Interviewer: The target is a 4Fe-4S Wbl-type domain-containing protein from Bifidobacterium: MNGRDMMPACARIAAVDPAMADRMWNTTTDDDGRDLVDERMRGKGRVLCAACPMRLDCISRALVNGWKDKAVYGGLDYASRWTLARLIARDLHIADGGLHRIPRSRVRDWLAEHPDWGERMRRDGRDYWRRTKRRQRSRREYTHDDPLSLPTEPVPKGLVQGSLF

The starting binder is a nanobody: QVQLQESGGGLVQAGGSLRLSCTASGRTSDIDAMGWFRQAPGKEREFVATVWLRGGSTDYADSVKGRFTISRDNAKNTVYLQMNSLKPEDTAVYYCAAFRLFTRGGAGGYLYWGQGTQVTVSS

Computed backbone of the complex, before any changes:
């Protein structure tokens, strides 16, 4: 039996304990209606995703569909998925946001062919973050419409301190 | 949105067999897996069986392994639960459920549930 044909651990956990699955791969809600991320349980969820035979299939579906929610797909939060989508589009000579126009299998195959994709993603994310911090200081105005903005929390202290100018 | 319709429940003597069906309609391309759960009176709902629609792999609760078989017909958007060698302990309401990995809106997996079908196994 091919491991990619087996049900993922997240599906098995969700079957018996949906609240735990939300803590591990999604969000819960506080008393004020705000999304909560349980970082300890997210850590456990990431370990399960790292071992999942369906990891690349899960990531590729999320990237091709452009999902922007706070859920975890293949161990990746939205900031990571946003960064990885841009990296893949660049390598494939496709415009930003264009992964929805190619077969999901092309994205999955790219991931399989580049086993360092995680390291490259993390490096590009750090580089983007550094550039964004510099741009925020230069502009002096906070823009809510910037399509390159990370979705939400946490905002790095350096960026917040720079904005106080 | 996905709707699930179960059928096939009923009364059967111990040792007998039943076959449950569950048909999905609506946006069925959003479903990754389908499964069966059951709830006996006074007990918590428990997992019975599931099938991964992509590759057809299955998983079962220990209490039903070797007796129950889940299968799929993707062309009809239908899953089946063949229940053999039924025991009085299998008496429960059986629910069909559908799962999409990491459903938006924080549902944690199983988003869609059928209304349930009663299975009663007499001594």

Where do they meet?

Designer: The nanobody covers the target's Arg4–Ala15 stretch and reaches Trp25, Met54, Arg61 and Tyr73, mainly through CDR2 and CDR3. Numbering is sequential along each chain, rather than by an antibody scheme. Every structure here is computed, and every binding outcome is inferred from those structures, not measured.

Interviewer: Each variant is compared with the parent sequence, the best so far. What does F102K/R104L do in CDR3?

Designer: Phe102 rests against the target's Cys10, Trp25 and Tyr73, and Arg104 against its Asp69. Predicted affinity falls, and no reliable pose emerges. Burying lysine's charge among aromatic rings may be costly, though either edit could be responsible.

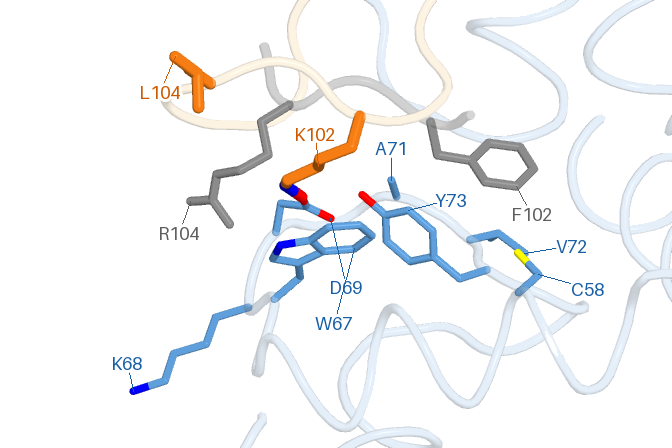
F102K/R104L near target Trp67, Asp69 and Tyr73, with old side chains gray, new ones orange and target residues blue. Each close-up shows one of several predicted models, with close polar atoms joined by dashes; the text goes by what most predictions agree on, which may be fewer bonds.

Interviewer: And T50I/R54L, in CDR2?

Designer: Thr50 touches target Met7. Arg54 lies against target Met54 and pairs with target Asp57, although the like-charged Arg4 is close. Predicted binding is reduced, with no dependable placement. Losing the salt bridge may outweigh any relief from repulsion.

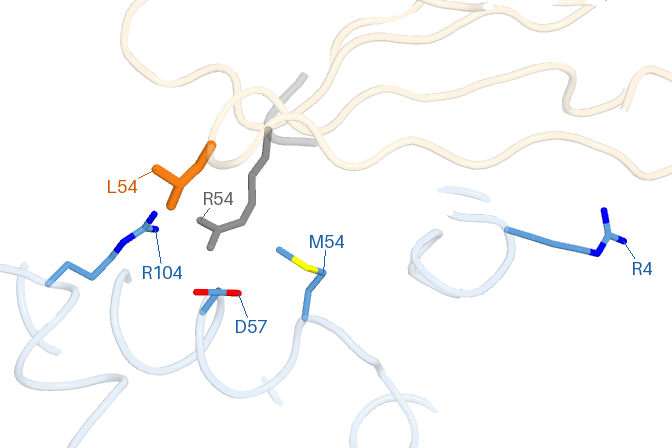
R54L beside target Arg4, Met54 and Asp57.

Interviewer: What about S57E/Y110W?

Designer: Ser57 hydrogen-bonds to the target backbone at Asp5 and Met7 and touches Met6. In CDR3, Tyr110 covers target Ala14 and Ala15. Predicted affinity rises, making this the parent sequence. Glu57 keeps the Met7 bond and adds a salt bridge to Arg12. Trp110 still covers the alanines and bonds to Ala14's backbone, while the binder's Ala107 backbone bonds to target Asp22. Both edits plausibly help.

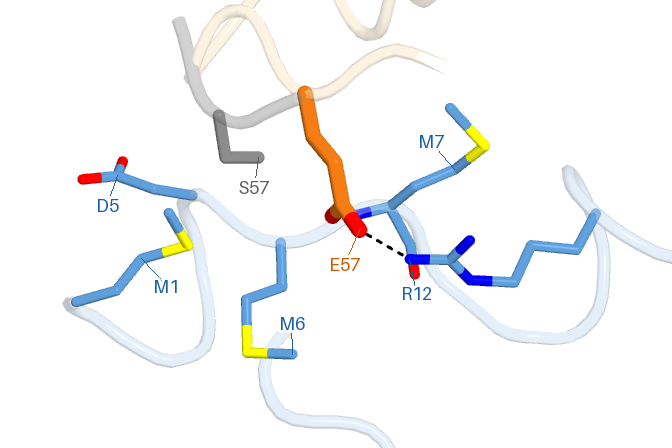
S57E with target Asp5, Met6, Met7 and Arg12.

Interviewer: How does G55S/D59G fare?

Designer: Both are CDR2 positions: Gly55 grazes target Asp5, and Asp59 brushes Met7 and Arg12. Predicted affinity drops sharply, leaving the pose uncertain. Such light contacts explain little, but glycine at 59 might loosen the strand.

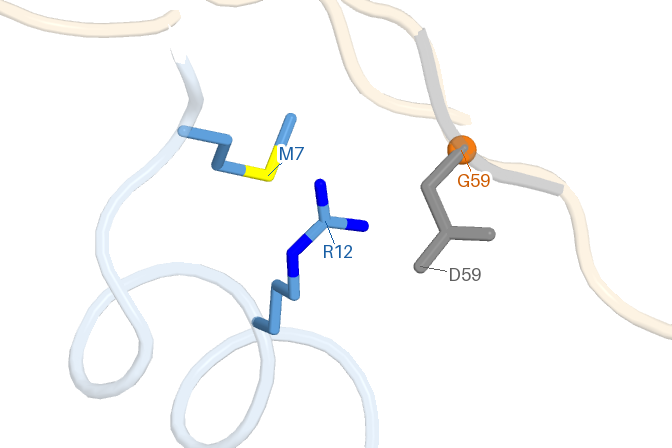
D59G near target Met7 and Arg12, with the variant overlaid on the parent's pose.

Interviewer: Suppose G55S comes with F102K instead?

Designer: Gly55 has that same faint contact, while Phe102 sits among target Cys10, Trp25 and Tyr73, its backbone bonded to Tyr73. The pair is predicted to be very damaging, and the binder finds no convincing position. Lysine again seems a poor match for this nonpolar patch.

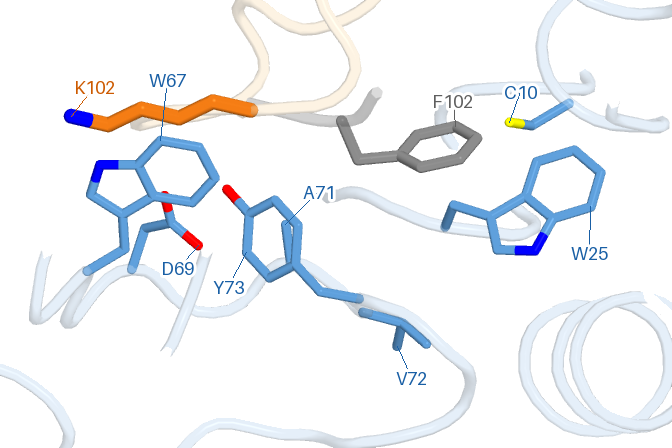
F102K amid target Cys10, Trp25 and Tyr73.

Interviewer: What happens with R100Y/R104T?

Designer: In CDR3, Arg100 leans on target Trp67, and Arg104 touches Asp69 and pairs with Asp35. Predicted affinity is lower. The pose shifts: Tyr100 has no stable partner, Thr104 meets Trp67, and Phe102 trades Cys10 and Trp25 for Cys58 and Arg61. The missing salt bridge may contribute.

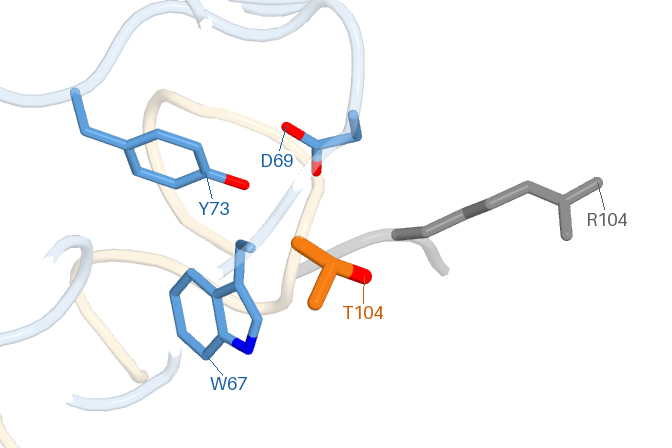
R104T near target Trp67, Asp69 and Tyr73, with the parent overlaid on the new pose.

Interviewer: And W52V/F102Y?

Designer: CDR2's Trp52 spreads across target Met6, Met7, Pro8 and Met54, while Phe102 occupies its patch by Trp25. Predicted binding is greatly reduced, without a trustworthy pose. Valine probably cannot fill the space of an indole, and tyrosine's hydroxyl may add a burial cost.

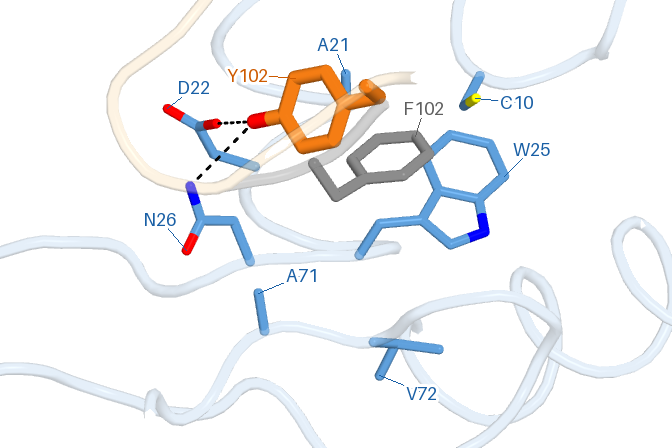
F102Y near target Cys10, Asp22 and Trp25.

Interviewer: What comes of T50N/L101V?

Designer: Thr50 contacts target Met7, and CDR3's Leu101 lightly borders Pro8, Cys10, Met54, Cys58, Arg61 and Tyr73. Predicted affinity falls steeply. In a shifted pose, Asn50 only skims Ala15, Val101 makes no lasting contact, and the binder's Asp32 loses its salt bridge to Arg61. Valine may be too short for this hollow.

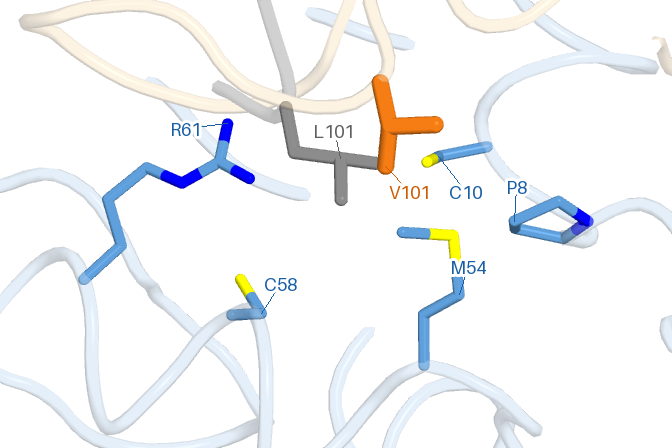
L101V among target Pro8, Cys10, Met54, Cys58 and Arg61.

Interviewer: How about G108V/W110L?

Designer: Gly108, in CDR3, bonds through its backbone to target Asp22, and Trp110 covers Ala14 and Ala15. Predicted affinity is much lower, with the placement unresolved. Valine may strain the loop, and leucine lacks tryptophan's broad face and hydrogen-bond donor.

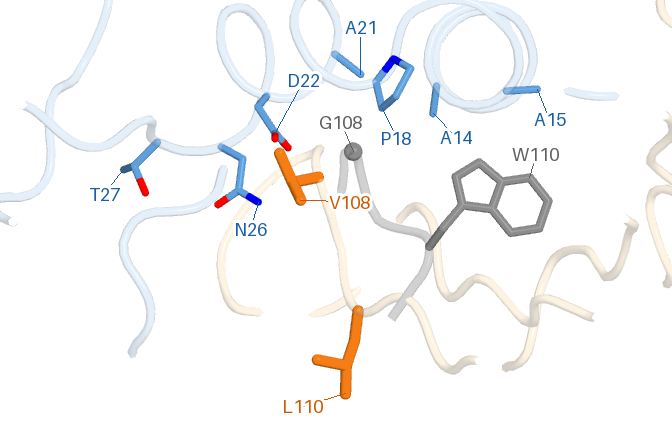
G108V/W110L near target Ala14, Ala15 and Asp22, with the variant overlaid on the parent's pose.

Interviewer: And F102Y/G108A?

Designer: These alter the ring beside target Trp25 and the glycine bonded to Asp22. Together they are predicted to be highly damaging, and no clear pose results. Each adds little bulk, so this stretch may have little room to spare.

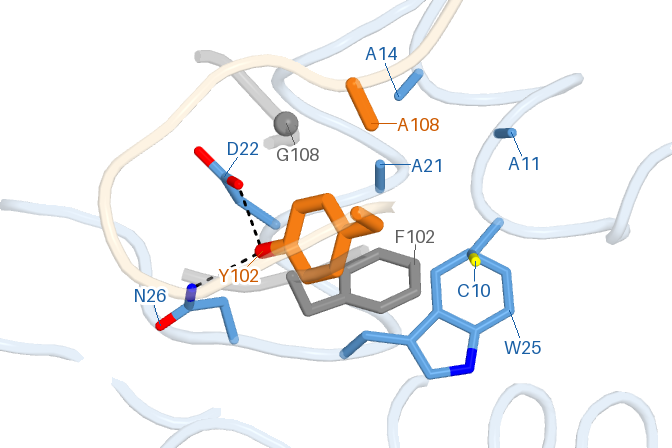
F102Y/G108A beside target Cys10, Asp22 and Trp25.

Interviewer: What does R54S/E57S do?

Designer: Arg54 now lies along target Arg4, Asp5 and Met54, while Glu57 holds Arg12 and the Met7 backbone. Predicted binding is sharply reduced, and docking is uncertain. Serines presumably lack the reach and charge for those contacts.

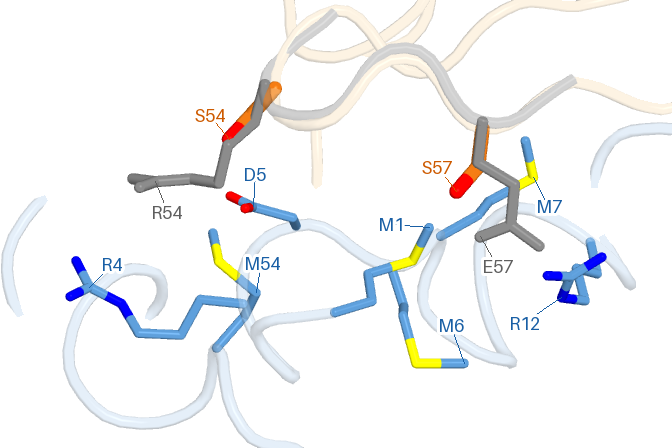
R54S/E57S near target Arg4, Met7, Arg12 and Met54, with the variant overlaid on the parent's pose.

Interviewer: What about G55R/D59T?

Designer: Gly55 and Asp59 only graze the target, at Asp5 and at Met7 and Arg12. Predicted affinity falls a long way, with no credible pose. The contacts leave this unexplained, although both edits make the binder less negative near the target's arginines.

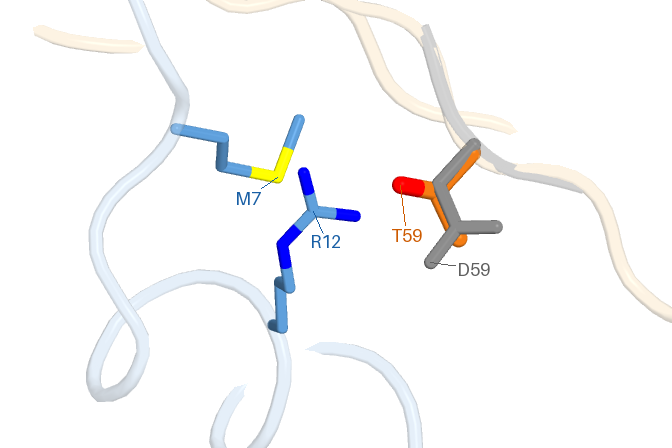
D59T near target Met7 and Arg12, with the variant overlaid on the parent's pose.

Interviewer: And G55S/R100S?

Designer: Gly55 skims target Asp5, and Arg100 rests on Trp67. The pair is predicted to be advantageous and becomes the parent sequence. Ser55 brushes Asp5, Met6 and Met7, while Ser100 has no steady partner. The pose shifts, so Trp52 bonds to Asp5's backbone, Glu57 meets Met6 and Asp59 meets Val16. The Asp32–Arg61 bridge and Thr50–Met7 contact go, as does Arg54's closeness to target Arg4. The benefit may lie in this reseating, which suggests G55S alone need not explain its earlier losses.

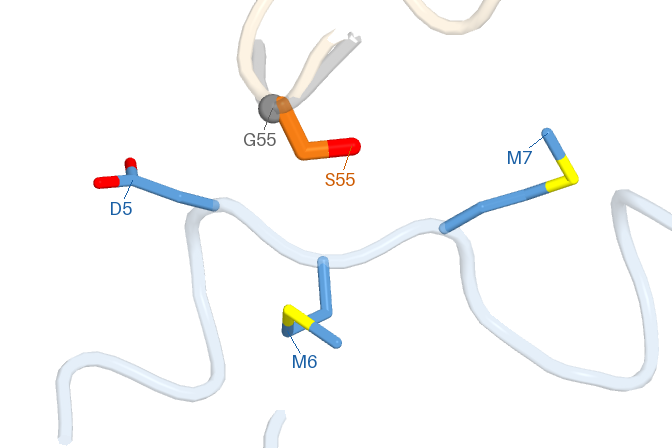
G55S beside target Asp5, Met6 and Met7, with the parent overlaid on the new pose.

Interviewer: How does S55G/F99A compare?

Designer: Ser55 has those light contacts, and CDR3's Phe99 lies over target Ala11, Ala14 and Ala15. Predicted affinity is far lower. Gly55 just reaches Asp5, and Ala99 has no consistent contact. The binder moves, regaining the Arg61 bridge but losing the Asp5 backbone bond and Val16 contact. A flat alanine patch probably needs a large side chain opposite it.

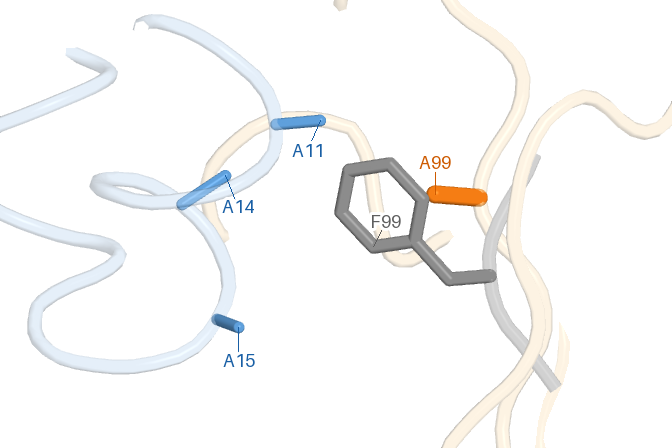
F99A facing target Ala11, Ala14 and Ala15.

Interviewer: And F99N/F102Y?

Designer: Phe99 covers that patch, and Phe102 now sits against target Cys58, Arg61 and Trp67. Predicted binding is strongly reduced. The pose shifts, with Asn99 scarcely reaching Ala14 and Tyr102 swapping Trp67 for Tyr73. Poor coverage of the alanines is again a plausible cause, though tyrosine may share the blame.

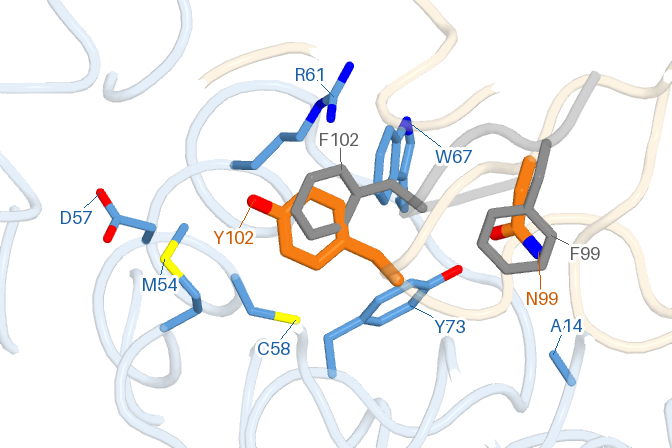
F99N/F102Y near target Ala14, Cys58, Arg61 and Tyr73.

Interviewer: What of R104P/W110F?

Designer: Arg104 now pairs with target Asp22, and Trp110 rests on Ala15 and bonds to its backbone. Predicted affinity falls heavily, and no firm pose appears. Proline removes a charge and constrains the loop, while phenylalanine's ring cannot donate that bond, so both may matter.

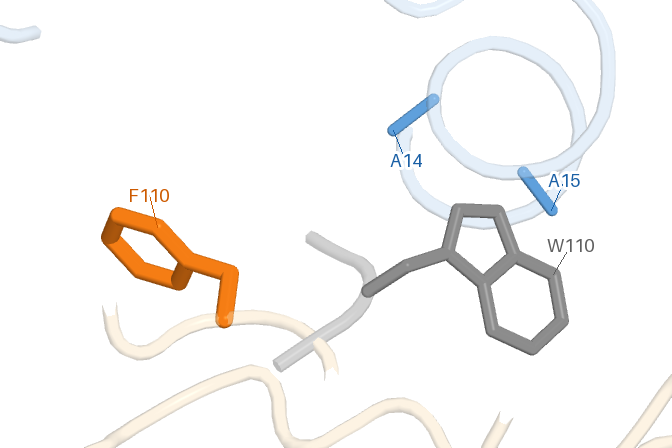
W110F beside target Ala14 and Ala15, with the variant overlaid on the parent's pose.

Interviewer: Which design comes out best?

Designer: The one carrying G55S/S57E/R100S/Y110W. Its predicted affinity is much higher than the start's, with moderate confidence in the modelled interface.

Its sequence is: QVQLQESGGGLVQAGGSLRLSCTASGRTSDIDAMGWFRQAPGKEREFVATVWLRSGETDYADSVKGRFTISRDNAKNTVYLQMNSLKPEDTAVYYCAAFSLFTRGGAGGWLYWGQGTQVTVSS

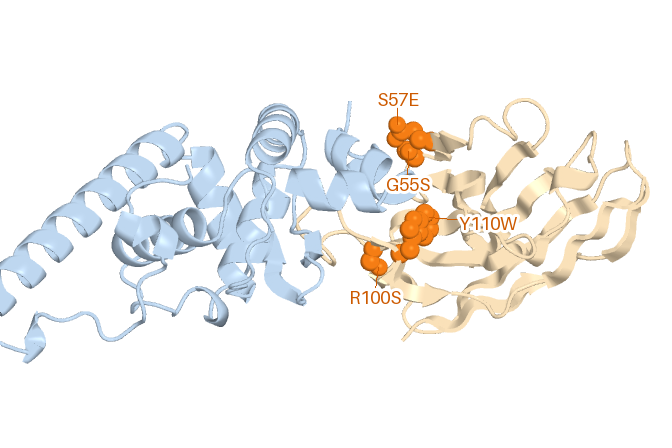
The final complex, with the target pale blue, the binder pale orange and the side chains changed from the start as orange spheres.

Interviewer: So what does this target want from a binder?

Designer: The predictions favor broad aromatics on its nonpolar surfaces: Trp52 over Met6–Pro8, Phe99 and Trp110 on the alanine-bearing helix, and Phe102 by Cys58, Arg61 and Trp67, with Leu101 against Met54. They favor complementary charges, with Glu57 and Asp59 facing target Arg12 and Arg104 facing Asp22. Serines at 55 and 100 work together, alongside a retained Arg54 and Gly108.

Since the edits come in pairs, individual effects remain inferences. Still, the predictions argue against shrinking those aromatics, putting lysine or tyrosine at 102, adding bulk at 108, or removing the charges that face Arg12 and Asp22.